Mutations in an antibody Fv designed against a carrier domain-containing protein

The target was a carrier domain-containing protein from Catellatospora coxensis, with this sequence: MTEHPMTEDSVFRVVRTQICEVMDGLRPDDVTLDDRLADLGADSIDRMDVVAGAQRQLGLELEPRRFAGVSDIRSLVATLHAALSEQSRHPGGQAVPR

The starting Fv, numbered sequentially along each of its heavy and light chains, was: VH: QVQLVQSGAEVKKPGASVKVSCKASGYTFTRRNIHWVRQAPGQGLEYMGWIYPKIGRTNYAQKFQGRVTMTRDTSISTVYMEVRRLRSDDTAVYYCATENKGLDVWGQGTLVTVSS VL: DIVMTQSPSSLSASVGDRVTITCRASQNIENYLHWYQHEPGKAPKLLIYAASNLQGGVTSRFSGSGSGTDFTLTISTLQPEDFATYYCLQDYSSPLTFGGGTKVDIK

A model of the two together, with the target as the first chain:
Amino acid sequence: MTEHPMTEDSVFRVVRTQICEVMDGLRPDDVTLDDRLADLGADSIDRMDVVAGAQRQLGLELEPRRFAGVSDIRSLVATLHAALSEQSRHPGGQAVPR
Amino acid sequence: QVQLVQSGAEVKKPGASVKVSCKASGYTFTRRNIHWVRQAPGQGLEYMGWIYPKIGRTNYAQKFQGRVTMTRDTSISTVYMEVRRLRSDDTAVYYCATENKGLDVWGQGTLVTVSS
Amino acid sequence: DIVMTQSPSSLSASVGDRVTITCRASQNIENYLHWYQHEPGKAPKLLIYAASNLQGGVTSRFSGSGSGTDFTLTISTLQPEDFATYYCLQDYSSPLTFGGGTKVDIK
Repeated sequence: MTEHPMTEDSVFRVVRTQICEVMDGLRPDDVTLDDRLADLGADSIDRMDVVAGAQRQLGLELEPRRFAGVSDIRSLVATLHAALSEQSRHPGGQAVPR
Repeated sequence: QVQLVQSGAEVKKPGASVKVSCKASGYTFTRRNIHWVRQAPGQGLEYMGWIYPKIGRTNYAQKFQGRVTMTRDTSISTVYMEVRRLRSDDTAVYYCATENKGLDVWGQGTLVTVSS
Repeated sequence: DIVMTQSPSSLSASVGDRVTITCRASQNIENYLHWYQHEPGKAPKLLIYAASNLQGGVTSRFSGSGSGTDFTLTISTLQPEDFATYYCLQDYSSPLTFGGGTKVDIK
């Protein structure tokens, strides 16, 4: 069986978990792809923590400029998902530094 | 260690109001919801609502909308829950609880008795 | 509001019995389901969080399973201290909602 790459829905669930952990005033059902973190009550530190936490869970370490066009949760998810797809197309030898 | 300490028992008449306090310690007060749950004699647990102390955002179960107000004072790590226009069927033990993984830490409960 | 339907509403059992309690959500709540034990005169006690995770300090006789809409609490070998009322709680959506409870009585 080939390894099953993460779907956009799976990436969304990771991001939603991080949003709810960072901002405890939210329930999973309060968070949709069309929401903006600022409109959910996130300040700039909250947004940084969400992005950092999501990257850690997904095994990513992207340069900050990859997120410059991110305006909502959909675009955040799309950015992270695209990065995961890029990682899977490269030789699997991008293992954790030894 | 995380701890929630509630104000003492109260006896009220129908039509009055009651305000129960819940003082938190052992964690960053502003980072977690405080939930309120009650149990009337012989009844199940009834969810009332939550407050998010960082910004004071609240959510009330429909049954309590319009009669319940939750507030906080971050300077003393305390939330308050007020029930107005009390009726005899508001007689219950009222609990506050923290939200982490589920409602994991509970206050000791506050008995509110509403009798004429 | 998400309705949590808990069954049975009561049961009688003996020490040593295996007890199973179920909870059904009116919509998919993923694993945002928690189980509580409640004894008269005490605050409720969290047993299982996120459907299947045993809370620290809780005996391994308790276990939880399920996801989506159907959830089960199991007590493998009932002990005298386990005669109590048990509740499920969903925190997927506000308001949070409890099941109606299951009273476990001595047979």

All the structures and binding effects described here were predicted by computer, and none was measured in a laboratory.

The first candidate carried light Y92N, and the modelled interface deteriorated sharply. In the starting design, light Tyr92 sat in the third CDR loop, resting against Pro28 and Asp29 of the target and making a backbone-to-backbone hydrogen bond with Asp29. With asparagine there, the complex could not be modelled with confidence. Asparagine can offer the same backbone bond, so the likelier problem was that its short side chain covered too little of the target. The starting design remained the incumbent, the best design so far.

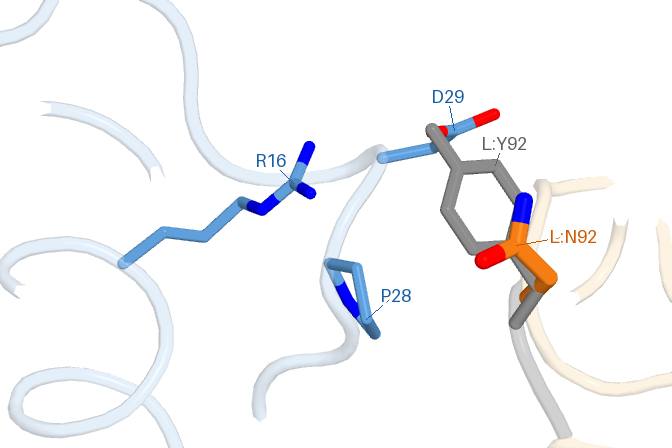
Light Y92N is shown near target Arg16, Pro28 and Asp29, with the old side chain in gray, the new one in orange and the target's residues in blue. The close-ups each come from a single predicted structure, whose polar contacts are dashed; the discussion ignores those that don't recur across predictions.

With heavy K54N, predicted affinity was essentially unchanged. Heavy Lys54, in the second CDR loop, had formed salt bridges with target Asp43 and Asp46, whereas the asparagine made no lasting contact. Those bridges apparently contributed little, as can happen when water competes well for the charges. The mutation was not kept.

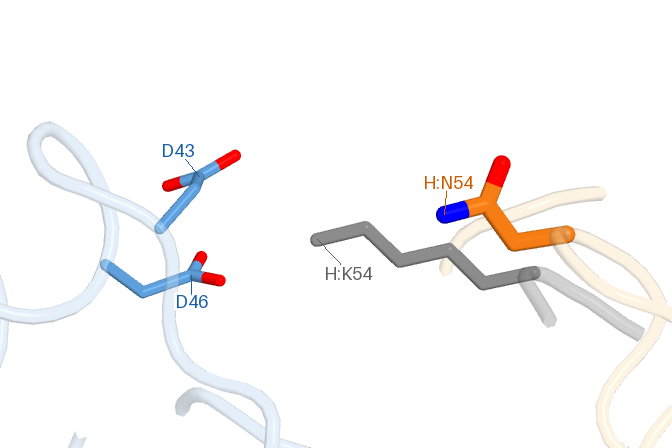
Heavy K54N is shown with target Asp43 and Asp46.

Next came heavy R57K + light Y92K, and the modelled interface improved. Heavy Lys57 made the same hydrogen bond to the backbone of target Gly25 that arginine had made. Light Lys92 preserved the tyrosine's packing on target Pro28 and Asp29, along with its backbone bond, and added a salt bridge to Asp29. Lysine has a long hydrocarbon stem that can lie along a surface and a positive tip that can meet a carboxylate. That made the new bridge a plausible source of the gain, although the two mutations were never separated. Both were carried forward in the new incumbent.

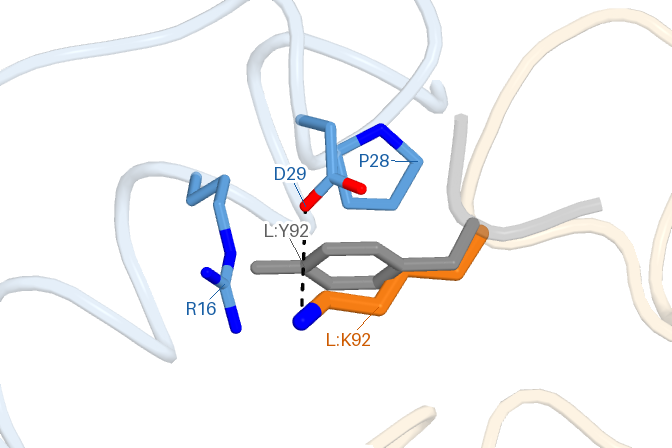
Light Y92K is shown with target Arg16, Pro28 and Asp29.

Light S94T decreased predicted affinity. Serine and threonine alike only grazed target Arg27 from this spot in the third light loop. Elsewhere, heavy Lys57 lost its bond to the target's Gly25 backbone, and heavy Glu99 no longer rested against target Asp24. The extra methyl group may have nudged the fit, but the local contacts did not explain the result. Serine stayed.

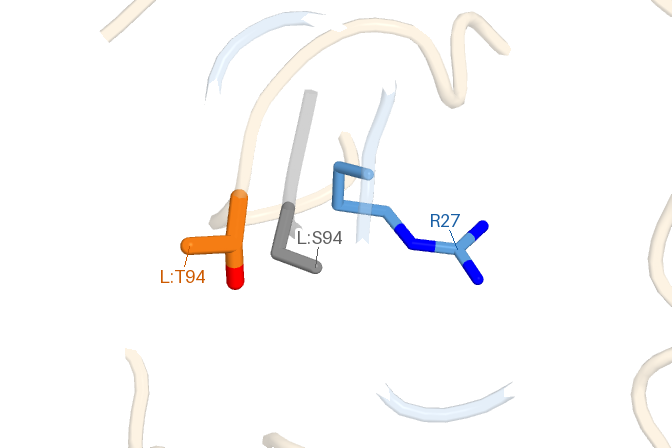
Light S94T is shown beside target Arg27.

The modelled interface deteriorated greatly with light D91I. Light Asp91 had held target Arg27 through both a backbone hydrogen bond and a salt bridge. Isoleucine kept the backbone bond but had no charge to offer the arginine. The heavy chain also loosened: its Tyr52 and Lys57 lost contact with target Gly25, and its Lys54 lost the bridge to target Asp46. This suggested that the aspartate helped to position the whole Fv, and it was retained.

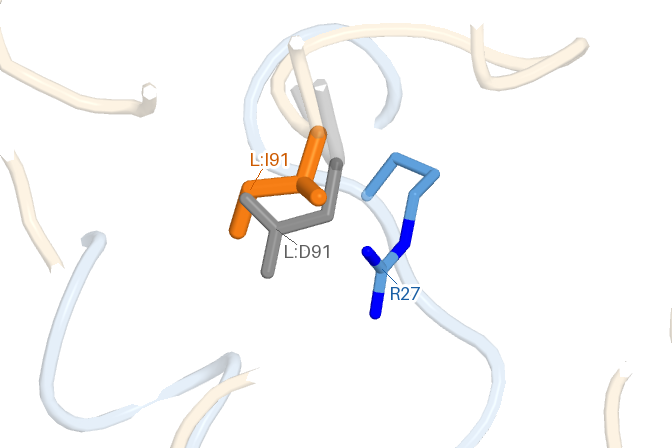
Light D91I is shown with target Arg27.

For heavy R32Y + light K92I, predicted affinity decreased steeply, and no reliable binding arrangement emerged. In the incumbent, heavy Arg32 in the first CDR loop donated a hydrogen bond to the backbone of target Glu21, while light Lys92 paired with target Asp29. The candidate removed a positive charge at both places, and its branched isoleucine lacked the reach of lysine or tyrosine. Either change could have been responsible, and neither was adopted.

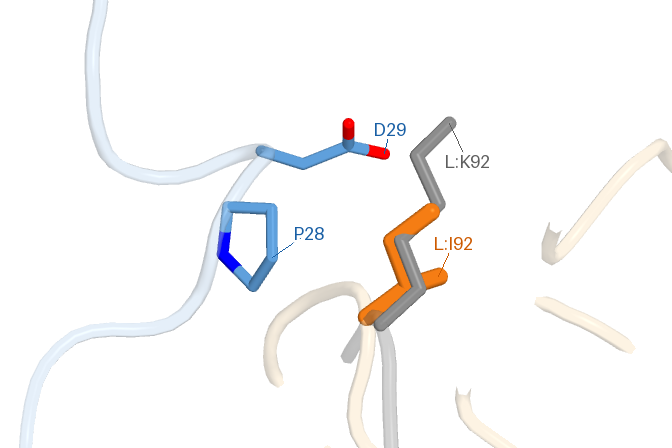
Light K92I is shown with target Pro28 and Asp29.

Light E30L + Y32S also made the modelled interface deteriorate badly. Both positions lay in the first light loop, where Glu30 had leaned on target Arg13 and formed a salt bridge with target Arg16, and Tyr32 had packed against target Pro28. The candidate could not be placed confidently. Leucine cannot pair with an arginine's charge, and serine cannot replace a ring lying against a proline, so there were two possible causes. The incumbent stood.

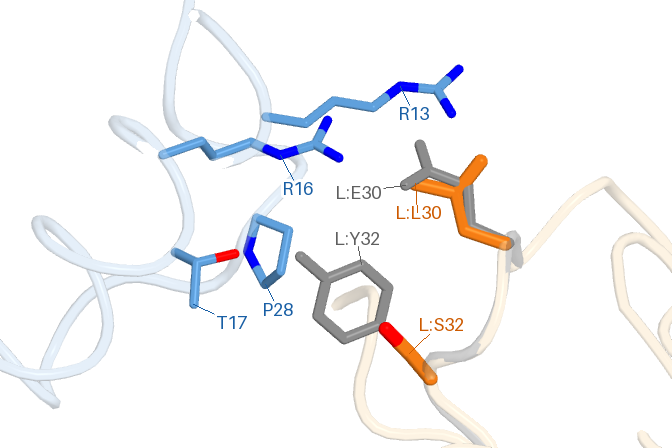
Light E30L + Y32S is laid onto the earlier design's pose, with target Arg13, Arg16, Thr17 and Pro28.

A large decrease in predicted affinity followed heavy R31T + light D91E. Heavy Arg31 had formed a salt bridge with target Asp49, while the threonine merely brushed target Asp24. Light Glu91 still bridged to target Arg27, but the backbone hydrogen bond was gone. Heavy Lys57 and Glu99 also lost their respective contacts with target Gly25 and Asp24. Glutamate is one carbon longer than aspartate and may have been unable to satisfy both interactions with Arg27, though the loss of heavy Arg31 could have mattered as much. The pair was dropped.

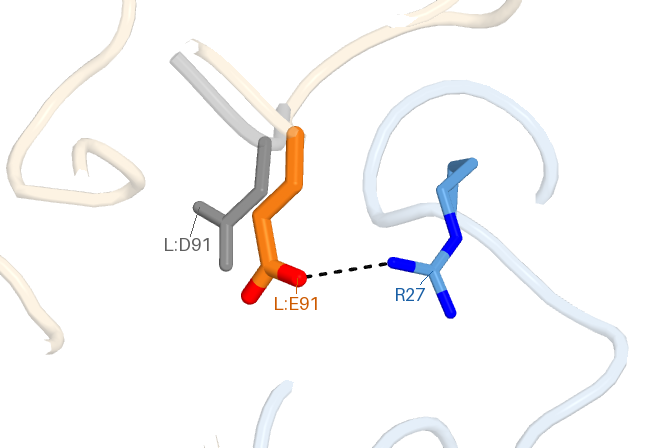
Light D91E is shown with target Arg27.

Light L96Y caused a severe deterioration of the modelled interface. Light Leu96, toward the end of the third loop, had made only slight contact with target Arg27, yet with tyrosine there was no dependable model of the complex. This position usually lies near the junction of the heavy and light chains, so a larger, more polar group may have disturbed the space that received the arginine. Leucine was kept.

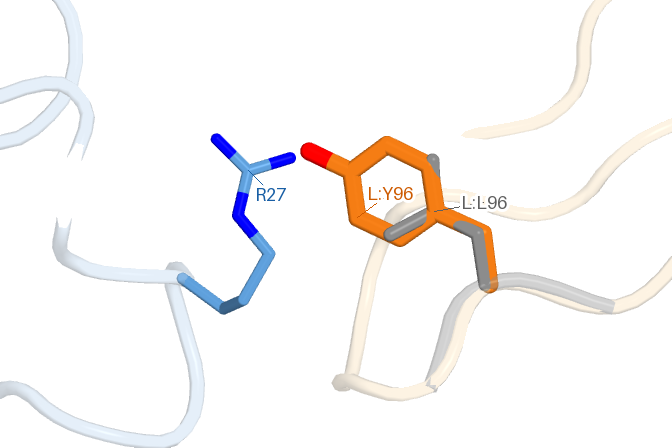
Light L96Y is laid onto the earlier design's pose, beside target Arg27.

When heavy E99D + light S94W was tried, predicted affinity decreased markedly. Heavy Glu99, in the third CDR loop, had occupied a mixed environment: it bridged to target Arg27 but also pressed against target Asp24, which carried the same charge as itself. Aspartate retained that charge on a shorter arm, while tryptophan put a bulky ring where light Ser94 had hardly met Arg27. The complex was too uncertain to show which change mattered more, and the incumbent held.

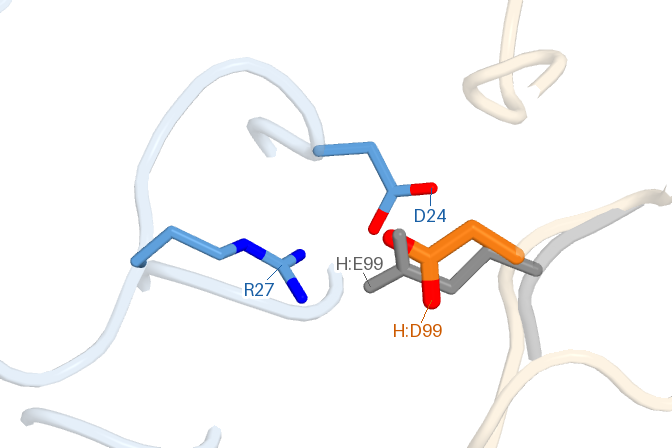
Heavy E99D is laid onto the earlier design's pose, with target Asp24 and Arg27.

With light S93D, the modelled interface deteriorated drastically, leaving no trustworthy placement. Light Ser93 had packed against target Asp29 and hydrogen-bonded to it. A serine hydroxyl can donate a bond to a carboxylate, whereas another carboxylate would be expected to repel it. That was the probable cause, and serine remained.

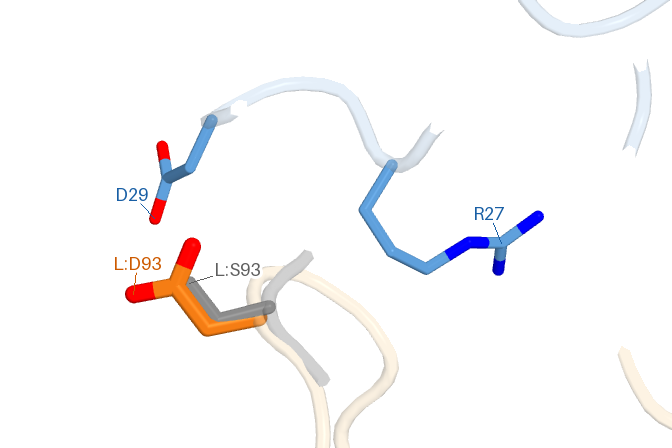
Light S93D is laid onto the earlier design's pose, with target Arg27 and Asp29.

Light Y32V + L96K decreased predicted affinity by a wide margin. The Fv settled on the target in a different arrangement. Where light Tyr32 had packed on target Pro28, valine just skimmed target Ser44, and light Lys96 found no stable partner. The loss of the ring, or a positive charge introduced near target Arg27, could each have disfavored the earlier fit. Neither mutation went forward.

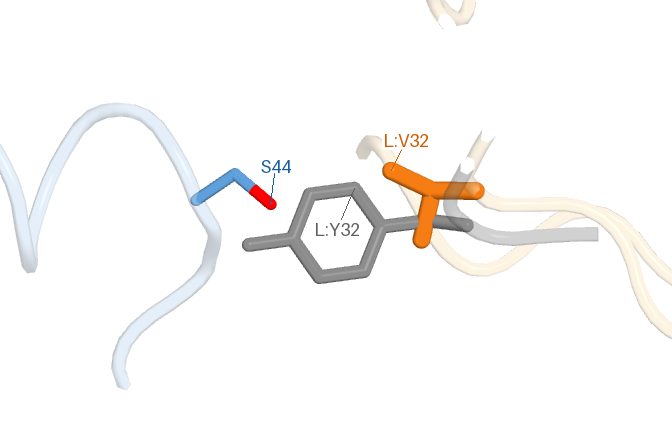
Light Y32V is shown near target Ser44, with the old binder laid onto the new pose.

On its own, light S94W made the modelled interface deteriorate. Despite its size, tryptophan had no more than the serine's glancing contact with target Arg27. Light Leu96 now packed on that arginine, but heavy Asn33 lost its hydrogen bonds and packing with target Asp24. As with threonine, added bulk at light 94 seemed to cost contacts on the heavy side. The setback was smaller than when heavy E99D accompanied it, implying that the aspartate had done harm in that pair. The incumbent was unchanged.

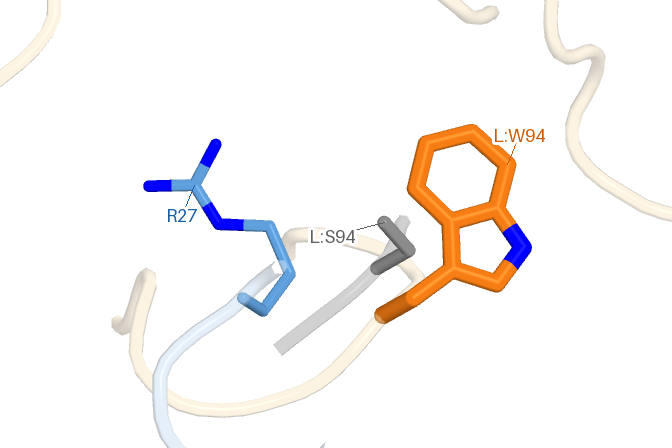
Light S94W is shown beside target Arg27.

Predicted affinity decreased strongly with light Y32K, and the candidate had no well-defined position on the target. Here the tyrosine that covered target Pro28 was replaced alone. A flexible lysine offers no flat face to a proline, and its charge may have been unwelcome near target Arg16. Since the candidates with serine and valine here had also fared poorly, the ring itself appeared to matter, and it was kept.

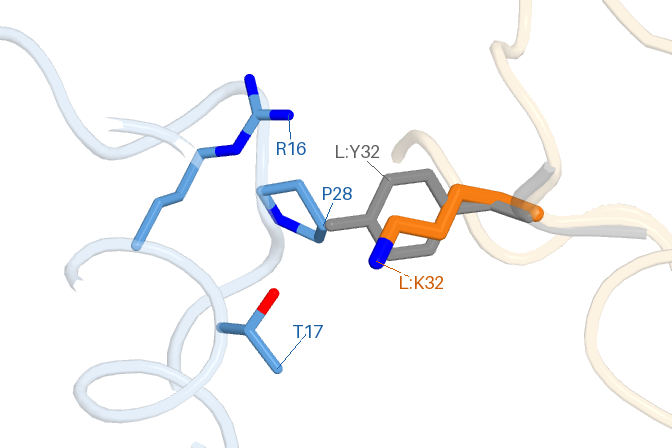
Light Y32K is laid onto the earlier design's pose, with target Arg16, Thr17 and Pro28.

Heavy E99F increased predicted affinity. Phenylalanine gave up the salt bridge to target Arg27, but it packed against both Arg27 and Asp24 and removed the negative charge beside Asp24. Heavy Arg31 gained salt bridges to target Asp43 and Asp46 and packed on target Ile45. In exchange, heavy Asn33 lost its bond to the backbone of target Asp24, and heavy Tyr52 withdrew from target Asp24 and Gly25. Relief of repulsion, together with the ring's packing, probably outweighed these losses, which also fitted the poor result with aspartate here. This candidate became the incumbent.

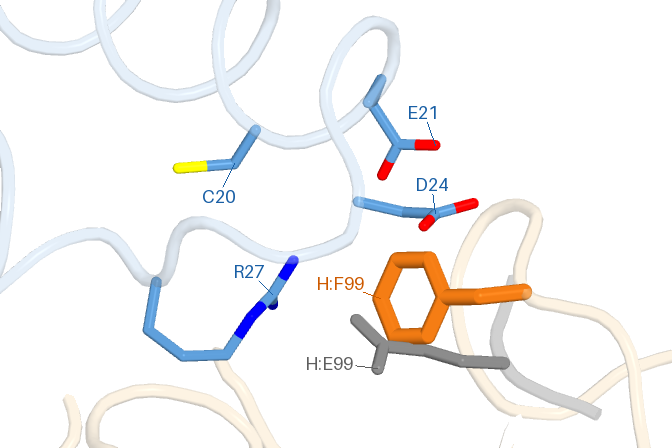
Heavy E99F is shown with target Cys20, Glu21, Asp24 and Arg27.

With heavy R32Y + light Y32M, the modelled interface deteriorated so far that no confident complex was obtained. In the new incumbent, heavy Arg32 bonded to the backbone of target Glu21 and bridged to target Asp24, while light Tyr32 packed on target Pro28 and hydrogen-bonded to target Thr17. Tyrosine could not supply the arginine's charge, and methionine had neither ring nor hydroxyl. The effects could not be separated, and both mutations were discarded.

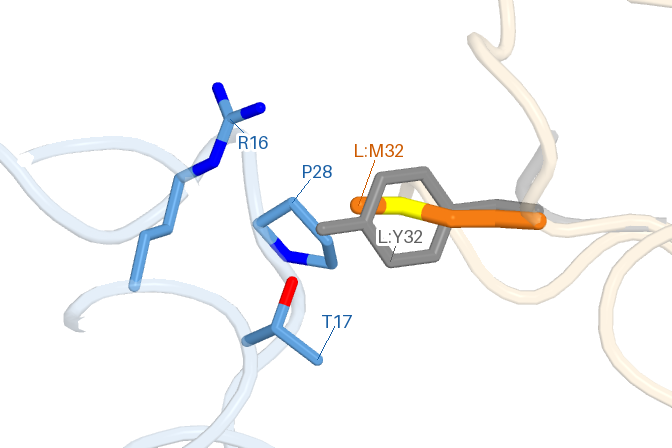
Light Y32M is laid onto the earlier design's pose, with target Arg16, Thr17 and Pro28.

The best design overall therefore carried heavy R57K + heavy E99F + light Y92K. Its interface was modelled with confidence, and its predicted affinity was far higher than at the start. Its sequence was: VH: QVQLVQSGAEVKKPGASVKVSCKASGYTFTRRNIHWVRQAPGQGLEYMGWIYPKIGKTNYAQKFQGRVTMTRDTSISTVYMEVRRLRSDDTAVYYCATFNKGLDVWGQGTLVTVSS VL: DIVMTQSPSSLSASVGDRVTITCRASQNIENYLHWYQHEPGKAPKLLIYAASNLQGGVTSRFSGSGSGTDFTLTISTLQPEDFATYYCLQDKSSPLTFGGGTKVDIK

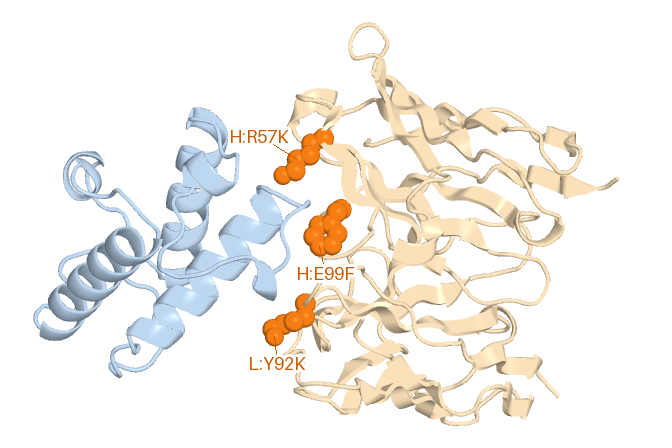
The whole final complex is shown with the target in pale blue, the binder in pale orange and the side chains that differ from the start as orange spheres.

Taken together, the predictions favored a binder that gripped the target from Asp24 through Asp29. On the light chain, that meant aspartate at 91 for target Arg27, a long side chain at 92, best as lysine, along target Pro28 and Asp29, serine at 93 for Asp29, and tyrosine at 32 over Pro28. On the heavy chain, they favored an uncharged aromatic ring at 99 against target Asp24 and Arg27, with Asn33 bonding to Asp24. Heavy Arg31 and Arg32 faced acidic parts of the target and light Glu30 faced its Arg16; all three seemed worth keeping, though they were changed only in pairs. The salt bridges of heavy Lys54 appeared dispensable.

The predictions argued against placing an acid beside target Asp24 or Asp29, removing the ring at light 32, or putting a short side chain at light 92. They also disfavored enlarging light Ser94 or replacing light Leu96 with tyrosine, even though both residues had made little contact with the target when they were changed.